# Designing a minibinder for a Rieske-type ferredoxin

The target is a 2Fe-2S Rieske-type ferredoxin from Methanocella.

Target sequence: MVYTKVAKTADIQPGTIKGFVIDGKKIAVANVDGQFFSIEDSCPHQKQPLSQGMMMGNVVMCLYHGYRVDLTTGESLNTANERVKTYPAKVEGDDILIDV

Starting binder sequence: SAYKEALDEIKNLFKTLLPKFYEKQKDVIDSFFNFVKSSEDEFSKKEQRQIIAFALKKLNEALEEARANQ

Folding the sequences together gives this model.
Amino acid sequence: MVYTKVAKTADIQPGTIKGFVIDGKKIAVANVDGQFFSIEDSCPHQKQPLSQGMMMGNVVMCLYHGYRVDLTTGESLNTANERVKTYPAKVEGDDILIDV
Amino acid sequence: SAYKEALDEIKNLFKTLLPKFYEKQKDVIDSFFNFVKSSEDEFSKKEQRQIIAFALKKLNEALEEARANQ
């Protein structure tokens, strides 16, 4: 596993989500009450970026048709047994690191 | 409802203040507003306020970007 620095913790405030491209992959990084989670930044419908969606607690809602994903697990709230890919994230000092 | 009226007003501001942005993003913008308006009963009053605030935030971000590119 290889962790890549993507941002400083101050760059992603609590309750916000931001999109990054790392090794050609679209990745959304969210700050959920001081904890950082990362998922594939693509809604299954129309490939809209989840990073542009609305966060509601630990859930992000896609702008297209209201598809909702639990940011902590990658699980869909709309479709049972459907998941969006997740990536391990950690904080070292003020750096957010993601295992892509 | 006041919720739907607020959302209609915000959508109209996208169309009038940012017509090129709106036309470029029409499918996404229309789909968002249609979904959150038609799903009013699925959201609590708190969530409805958050949706309105979110829509305003997106409008303001687009306006700031347009101003910065002048």
């Amino acid at each position: 596993m290889v962790y890549t620095k993507v941002a400083k913790t101050a760059d992603i405030q609590p309750g916000t989500i931001k999109g990054f491209v790392i090794d050609g992959k679209k990745i959304a990084v969210a700050n959920v009450d001081g904890q950082f989670f990362s998922i594939e930044d693509s809604c299954p419908h129309q490939k809209q970026p989840l990073s542009q969606g609305m966060m509601m607690g630990n859930v992000v809602m896609c702008l297209y048709h209201g598809y909702r994903v639990d940011l902590t697990t990658g699980e869909s709230l709309n479709t049972a047994n459907e998941r969006v890919k997740t990536y391990p994230a950690k904080v070292e000092g003020d750096d957010i690191l993601i295992d892509v | 409802s006041a919720y739907k009226e607020a959302l209609d007003e915000i959508k109209n501001l996208f169309k009038t203040l940012l017509p090129k942005f709106y036309e470029k993003q029409k499918d996404v913008i229309d789909s968002f507003f249609n979904f959150v308006k038609s799903s009013e009963d699925e959201f609590s009053k708190k969530e409805q306020r958050q949706i309105i605030a979110f829509a305003l935030k997106k409008l303001n971000e687009a306006l700031e970007e347009a101003r910065a590119n002048q």

All structures and binding effects here are computed rather than measured, and they may be mistaken.

1. What happens when binder Ser31 changes to Tyr and Phe54 to Leu? Ser31, on helix 2, grazes target Tyr64, while Phe54, on helix 3, rests against target Leu63. Result: The pair is predicted to weaken binding, so the starting design remains the parent, the best design so far. The variant cannot be placed reliably on the target, and either change could be responsible.

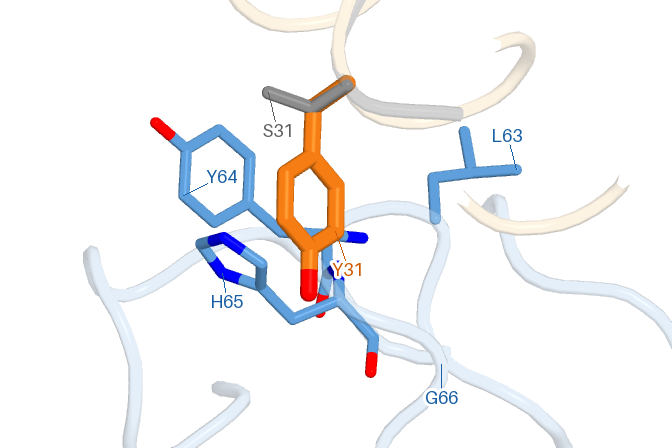
Ser31 to Tyr, overlaid on the parent's pose near target Leu63, Tyr64 and His65, with the old side chain gray, the new one orange and target residues blue. Only one of the repeated predictions is pictured each time, with dashes for its possible hydrogen bonds; only those that persist from model to model count as bonds in the text.

2. Can binder Phe54 change to Tyr, keeping a ring beside target Leu63? Result: The change is predicted to be harmful and is dropped. No dependable complex emerges, but a polar hydroxyl may be awkward to accommodate beside leucine.

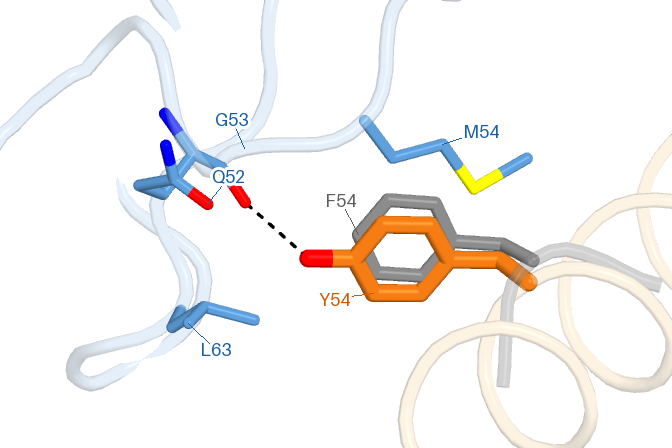
Phe54 to Tyr, with target Gln52, Gly53, Met54 and Leu63.

3. What about binder Asp8 to Glu, at a helix 1 position with no steady target contact? Result: The change is predicted to be neutral, and the parent stays. Glu8 makes no lasting contact either, so a longer side chain of the same charge probably matters little.

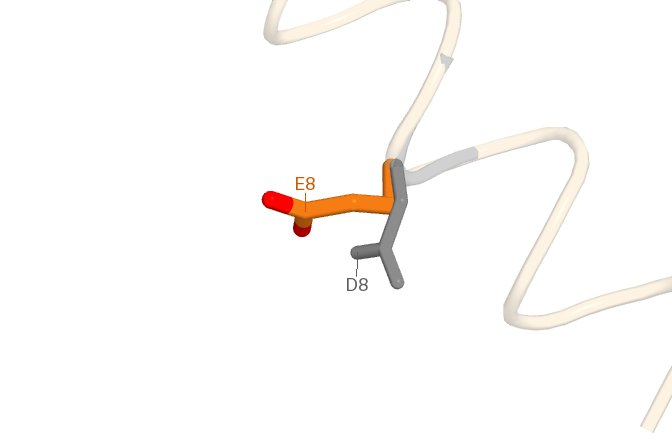
Asp8 to Glu, with the parent overlaid on the new pose and no target residue close enough to draw.

4. How does binder Phe43 to Met fare? This loop residue lies against target Met61. Result: It is predicted to diminish binding, and Phe43 stays. The variant's placement is uncertain; a flexible chain may cover the target methionine less well than a flat ring.

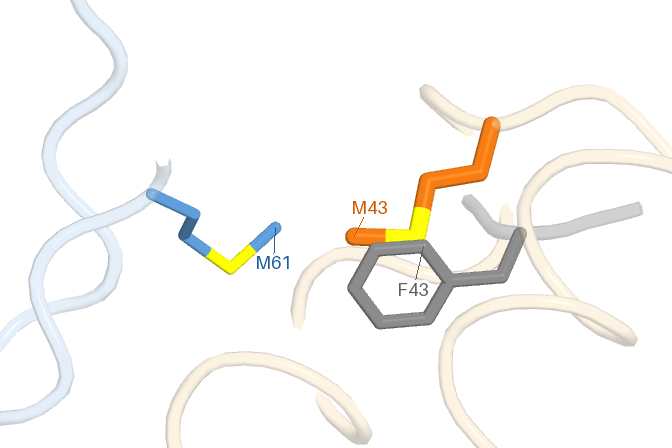
Phe43 to Met, with target Met61.

5. What if binder Phe32 changes to Tyr and Phe35 to Gln? Both sit on helix 2, the first touching target Leu63 and the second target His65 and Gly66. Result: The pair is predicted to be deleterious and is discarded. There is no clear binding arrangement. Both changes add polarity to a nonpolar face, a plausible cost that cannot be divided between them.

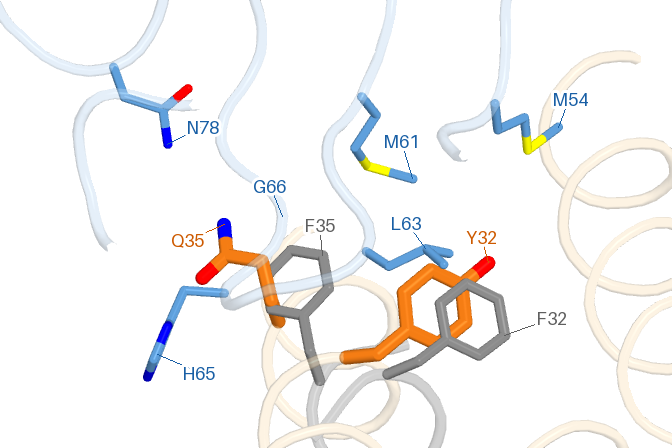
Phe32 to Tyr and Phe35 to Gln, with target residues including Leu63, His65 and Gly66.

6. What follows from changing binder Phe54 to Ile and Lys58 to Ser? On helix 3, Phe54 meets target Leu63 and Lys58 hydrogen-bonds to target Gln52. Result: The variant is predicted to bind more weakly, so the parent stands. Its contacts are uncertain, though the smaller side chains may fall short of their partners.

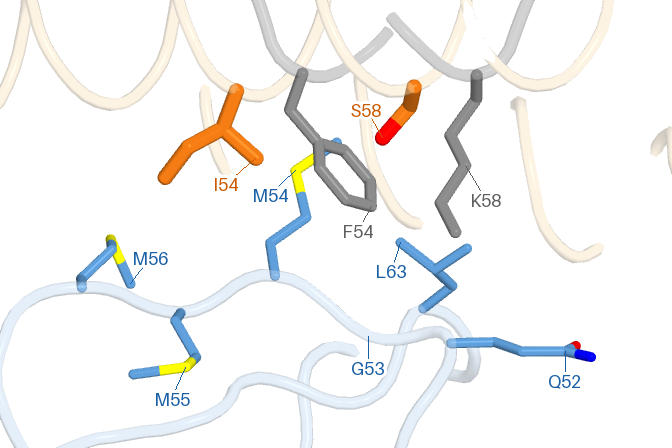
Phe54 to Ile and Lys58 to Ser, with target residues including Gln52, Met54 and Leu63.

7. How does the binder respond to Gln50 to Phe with Lys58 to Arg? Gln50, also on helix 3, touches target Met54, and Lys58 hydrogen-bonds to target Gln52. Result: The pair is predicted to strengthen binding, and this variant becomes the parent. Phe50 covers target Gly53, Met54 and Leu63, while Arg58 keeps the hydrogen bond. Binder Glu42 gains a salt bridge to target Arg68, and binder Phe54 reaches target Tyr64. Broader nonpolar packing may explain the gain, but neither change is tested alone.

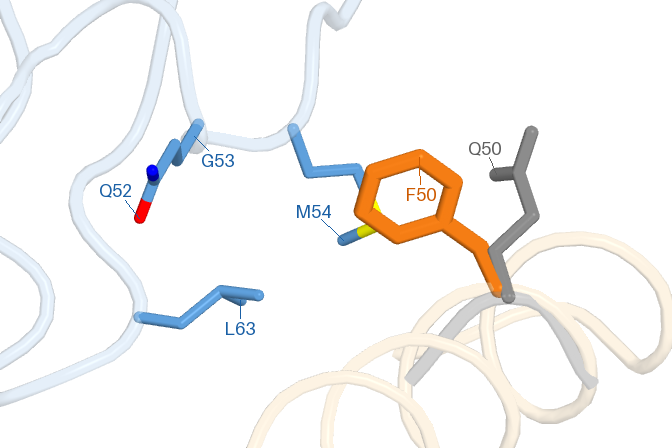
Gln50 to Phe, with the parent overlaid on the new pose near target Gly53, Met54 and Leu63.

8. What about binder Val28 to Leu with Glu47 to Asp? Val28, on helix 2, contacts target Tyr64; Glu47, on helix 3, contacts target Met54. Result: The pair is predicted to be very harmful and is dropped. The variant has no reliable docking position. Both changes preserve chemical character, which suggests that size or shape matters at one or both sites.

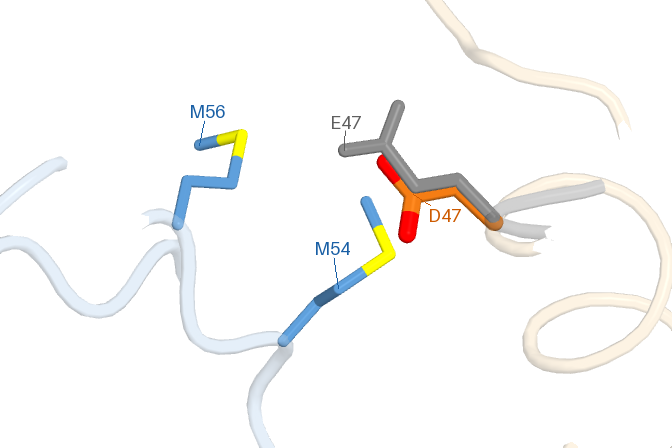
Glu47 to Asp, overlaid on the parent's pose near target Met54 and Met56.

9. What does binder Phe32 to Met do? In this parent the ring touches target Leu63 and Tyr64. Result: The change is predicted to boost binding and is carried forward. Met32 touches Tyr64, while binder Val36 now meets Leu63. The flexible side chain may let helix 2 settle more comfortably against the target.

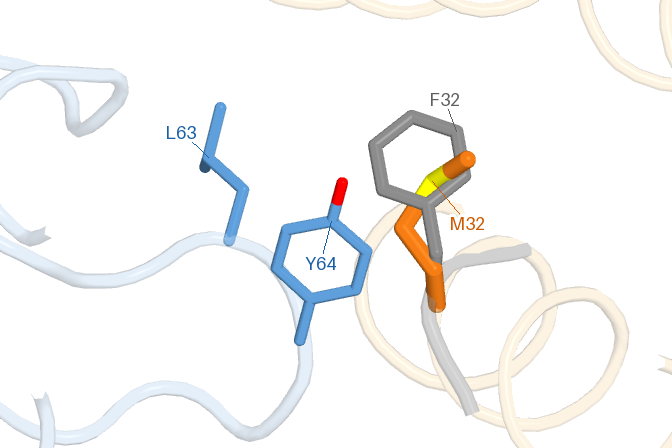
Phe32 to Met, with target Leu63 and Tyr64.

10. How does binder Phe54 to Tyr fare in the current parent, where the ring contacts target Gln52, Leu63 and Tyr64? Result: It is predicted to weaken binding, and Phe54 stays. Tyr54 hydrogen-bonds to Gln52 and Tyr64 and still lies against Leu63 and Tyr64. Binder Met32 gains contact with target Leu63, but binder Phe50 and Ile51 lose theirs. The new hydrogen bonds apparently do not repay the disturbed packing.

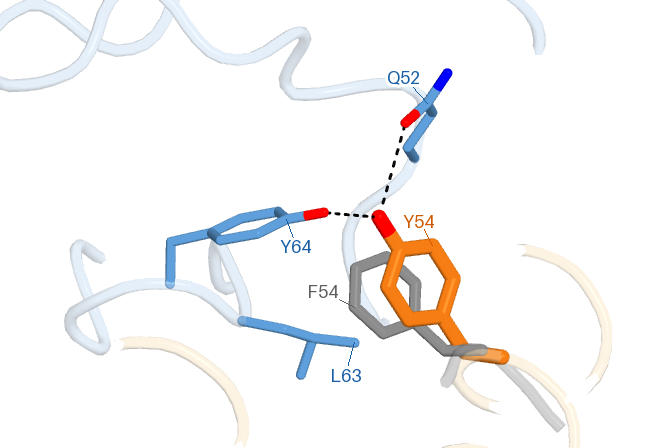
Phe54 to Tyr, with target Gln52, Leu63 and Tyr64.

11. What if binder Glu47, which leans on target Met54, changes to Trp? Result: The variant is predicted to bind far more weakly and is set aside. No trustworthy complex is modelled. Aromatic rings often pair well with methionine, but tryptophan may be too bulky here.

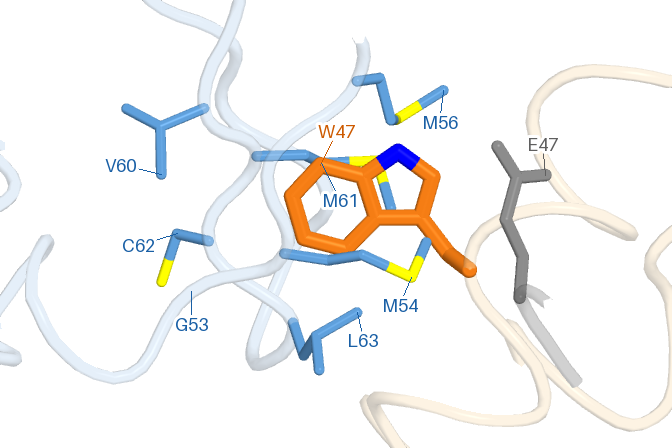
Glu47 to Trp, overlaid on the parent's pose near target Met54, Met56, Met61 and Leu63.

12. What comes of binder Val28 to Arg with Phe54 to Met? Both original residues touch target Tyr64, and Phe54 also meets target Gln52 and Leu63. Result: The pair is predicted to be strongly deleterious, leaving the parent unchanged. The new contacts cannot be assigned. A long, charged side chain in valine's place, the loss of the ring, or both could be the cause.

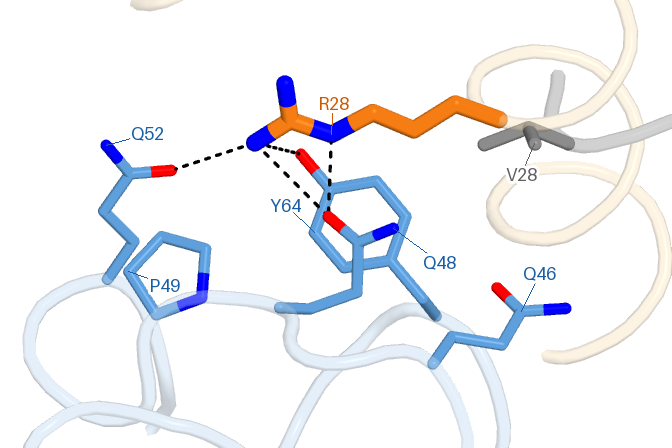
Val28 to Arg, with target residues including Gln46, Gln48 and Tyr64.

13. What happens if binder Met32 returns to Phe while Phe35 changes to His? Met32 touches target Tyr64, and Phe35 spans target Met61, Leu63, His65 and Gly66. Result: The changes are predicted to diminish binding sharply and are not kept. This variant lacks a well-defined pose, whereas variant 7, which differs only at position 35, has one. That suggests the smaller, more polar histidine adds a cost of its own.

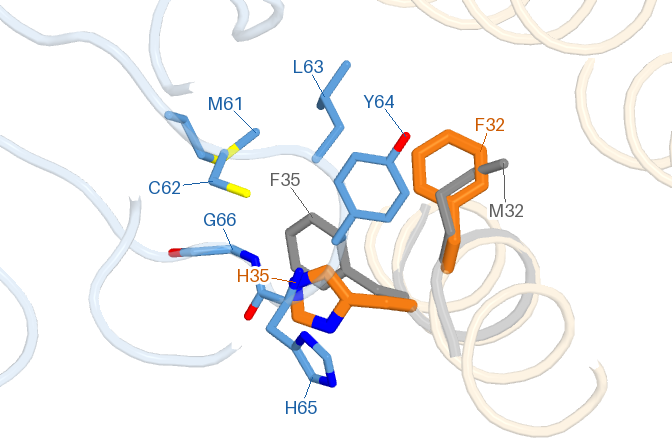
Met32 to Phe and Phe35 to His, overlaid on the parent's pose near target Met61, Leu63, Tyr64 and His65.

14. What about pairing binder Met32 to Phe with Glu9 to Lys? Met32 lies against target Tyr64, while Glu9, on helix 1, has no steady target contact. Result: The pair is predicted to be very harmful and is dropped, with no convincing placement on the target. Undoing the change from variant 9 probably explains part of the loss. Lys9, the only difference from variant 7, seems to contribute too, although the contacts do not show how.

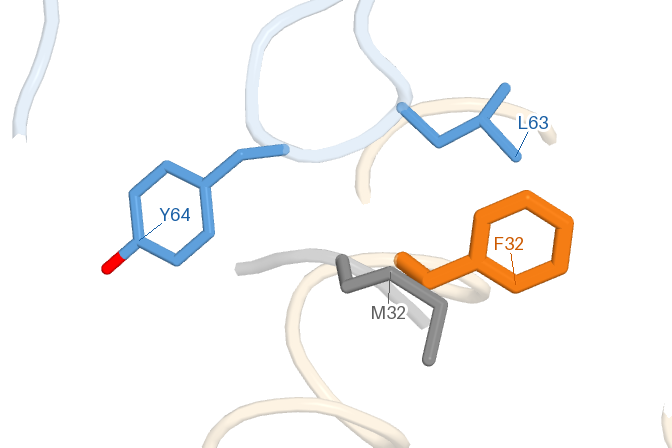
Met32 to Phe, with target Leu63 and Tyr64.

15. How do binder Phe50 to Leu and Arg58 to Gln fare together? Phe50 covers target Gly53, Met54 and Leu63, and Arg58 now rests against target Gln52. Result: They are predicted to weaken binding greatly, so neither is kept. The binding geometry is unresolved. Both replacements are smaller and one removes a charge, so helix 3 may lose useful contact at either site.

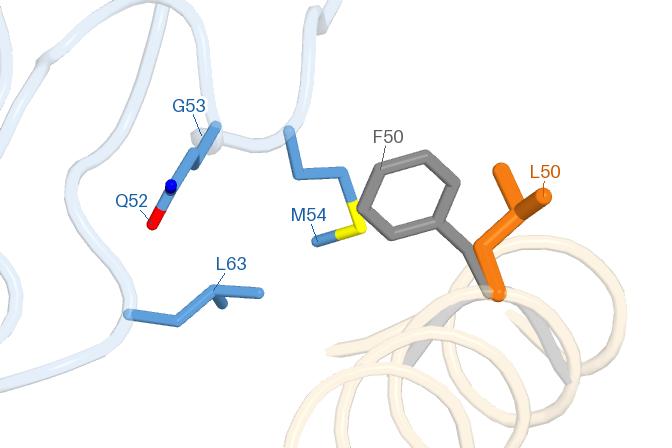
Phe50 to Leu, overlaid on the parent's pose near target Gly53, Met54 and Leu63.

16. What if binder Ser31 changes to Thr and Phe54 to Leu? Ser31 now hydrogen-bonds to the backbone of target Tyr64 and to target His65, against which it also rests. Phe54 contacts target Gln52, Leu63 and Tyr64. Result: The variant is predicted to bind much more weakly and is discarded. It has no dependable pose. Losing the ring would fit the other outcomes at binder position 54, but threonine's added methyl group could also matter.

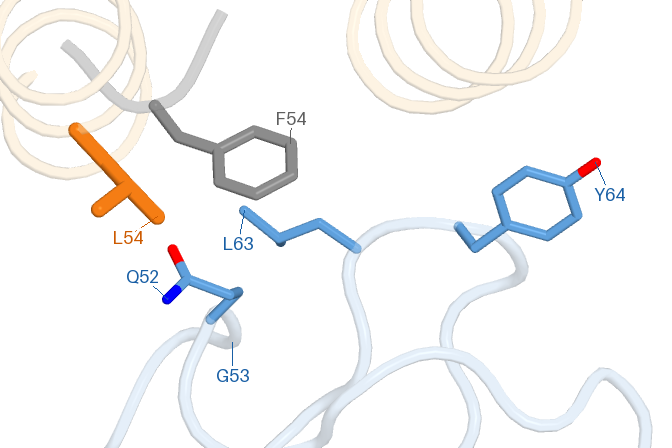
Phe54 to Leu, with target Gln52, Gly53, Leu63 and Tyr64.

17. What follows from binder Ser31 to Asn with Glu47 to Gln? Ser31 hydrogen-bonds to target Tyr64 and His65, and Glu47 touches target Met54. Result: The pair is predicted to be beneficial and gives the new parent. Asn31 loses those hydrogen bonds and only brushes target Gln46 and Tyr64, while Gln47 stays against Met54. Removing a charge beside methionine while keeping the side chain's length may help, but neither change is isolated.

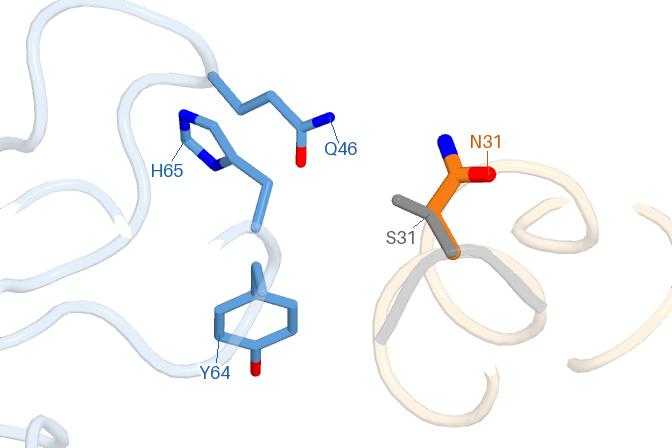
Ser31 to Asn, with target Gln46, Tyr64 and His65.

18. What does binder Phe35 to Tyr do, where the ring meets target Met61, Leu63, His65 and Gly66? Result: The change is predicted to be highly deleterious, and Phe35 stays. The variant cannot be positioned with confidence. Since only a hydroxyl is added, the site probably lacks either room or a hydrogen-bond partner for it.

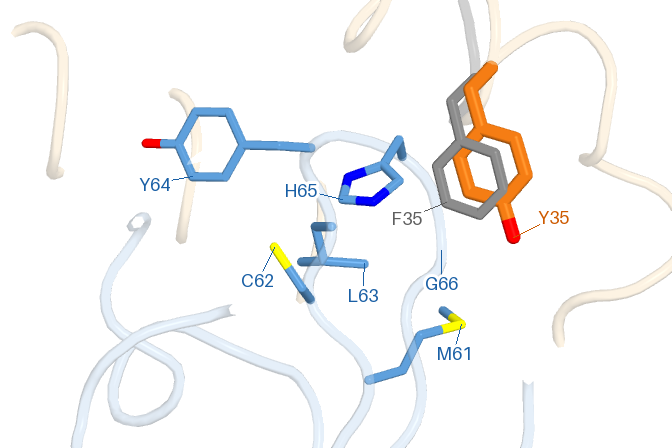
Phe35 to Tyr, overlaid on the parent's pose near target Met61, Leu63, His65 and Gly66.

19. What about binder Lys20 to Asp with Phe21 to His? Both lie on helix 2 without steady target contacts. Result: The pair is predicted to be helpful, and both changes are kept. Neither new residue makes a lasting contact with the target, so the contacts leave this gain unexplained.

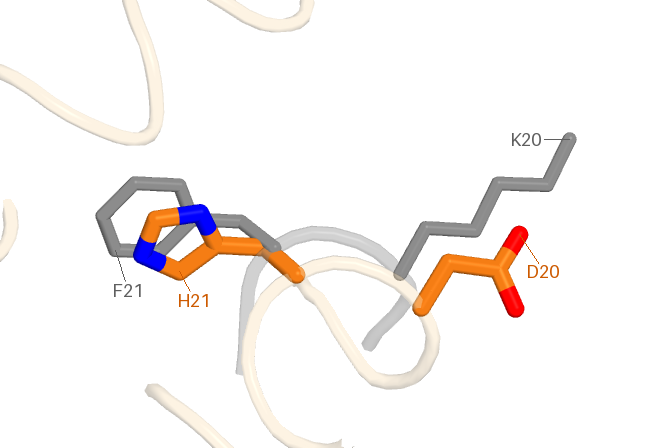
Lys20 to Asp and Phe21 to His, with no target residue close enough to draw.

Variant 19 is the best design overall, with a confidently modelled interface, and it is predicted to bind far more tightly than the start. It carries Lys20 to Asp, Phe21 to His, Ser31 to Asn, Phe32 to Met, Glu47 to Gln, Gln50 to Phe and Lys58 to Arg.

Final binder sequence: SAYKEALDEIKNLFKTLLPDHYEKQKDVIDNMFNFVKSSEDEFSKKQQRFIIAFALKRLNEALEEARANQ

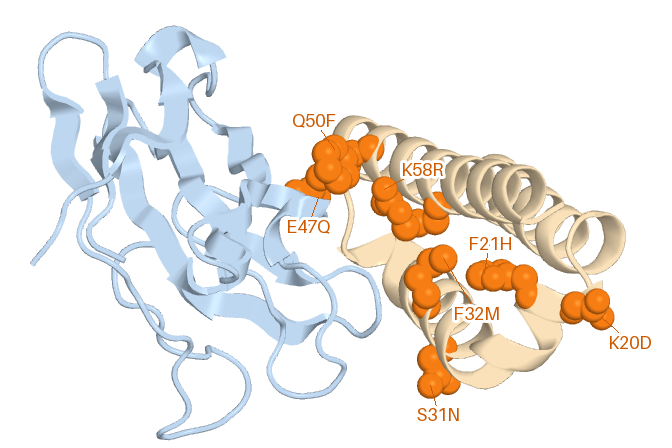
The final complex, with the target pale blue, the binder pale orange and the side chains that differ from the start as orange spheres.

For this target, the predictions favor a mostly nonpolar binder face fitted around target Met54, Met61, Leu63 and Tyr64. Binder phenylalanines carry much of it: Phe35 across target Met61, Leu63, His65 and Gly66; Phe43 against Met54 and Met61; Phe50 over Gly53, Met54 and Leu63; and Phe54 beside Gln52, Leu63 and Tyr64.

Around those rings, the favored binder places compact Val28 and flexible Met32 against target Tyr64, and aliphatic Val36 and Ile51 against target Leu63. Its uncharged Gln47 meets target Met54 and its long Arg58 reaches target Gln52, although each of these two is supported only as part of a pair of changes.

The predictions disfavor tyrosine at binder positions 35 and 54, methionine at 43 and bulky tryptophan at 47. Every variant that replaces Phe35, Phe43, Phe50 or Phe54 fares worse, though many also carry a second change. On this surface, preserving the nonpolar fit appears to matter more than adding hydrogen bonds.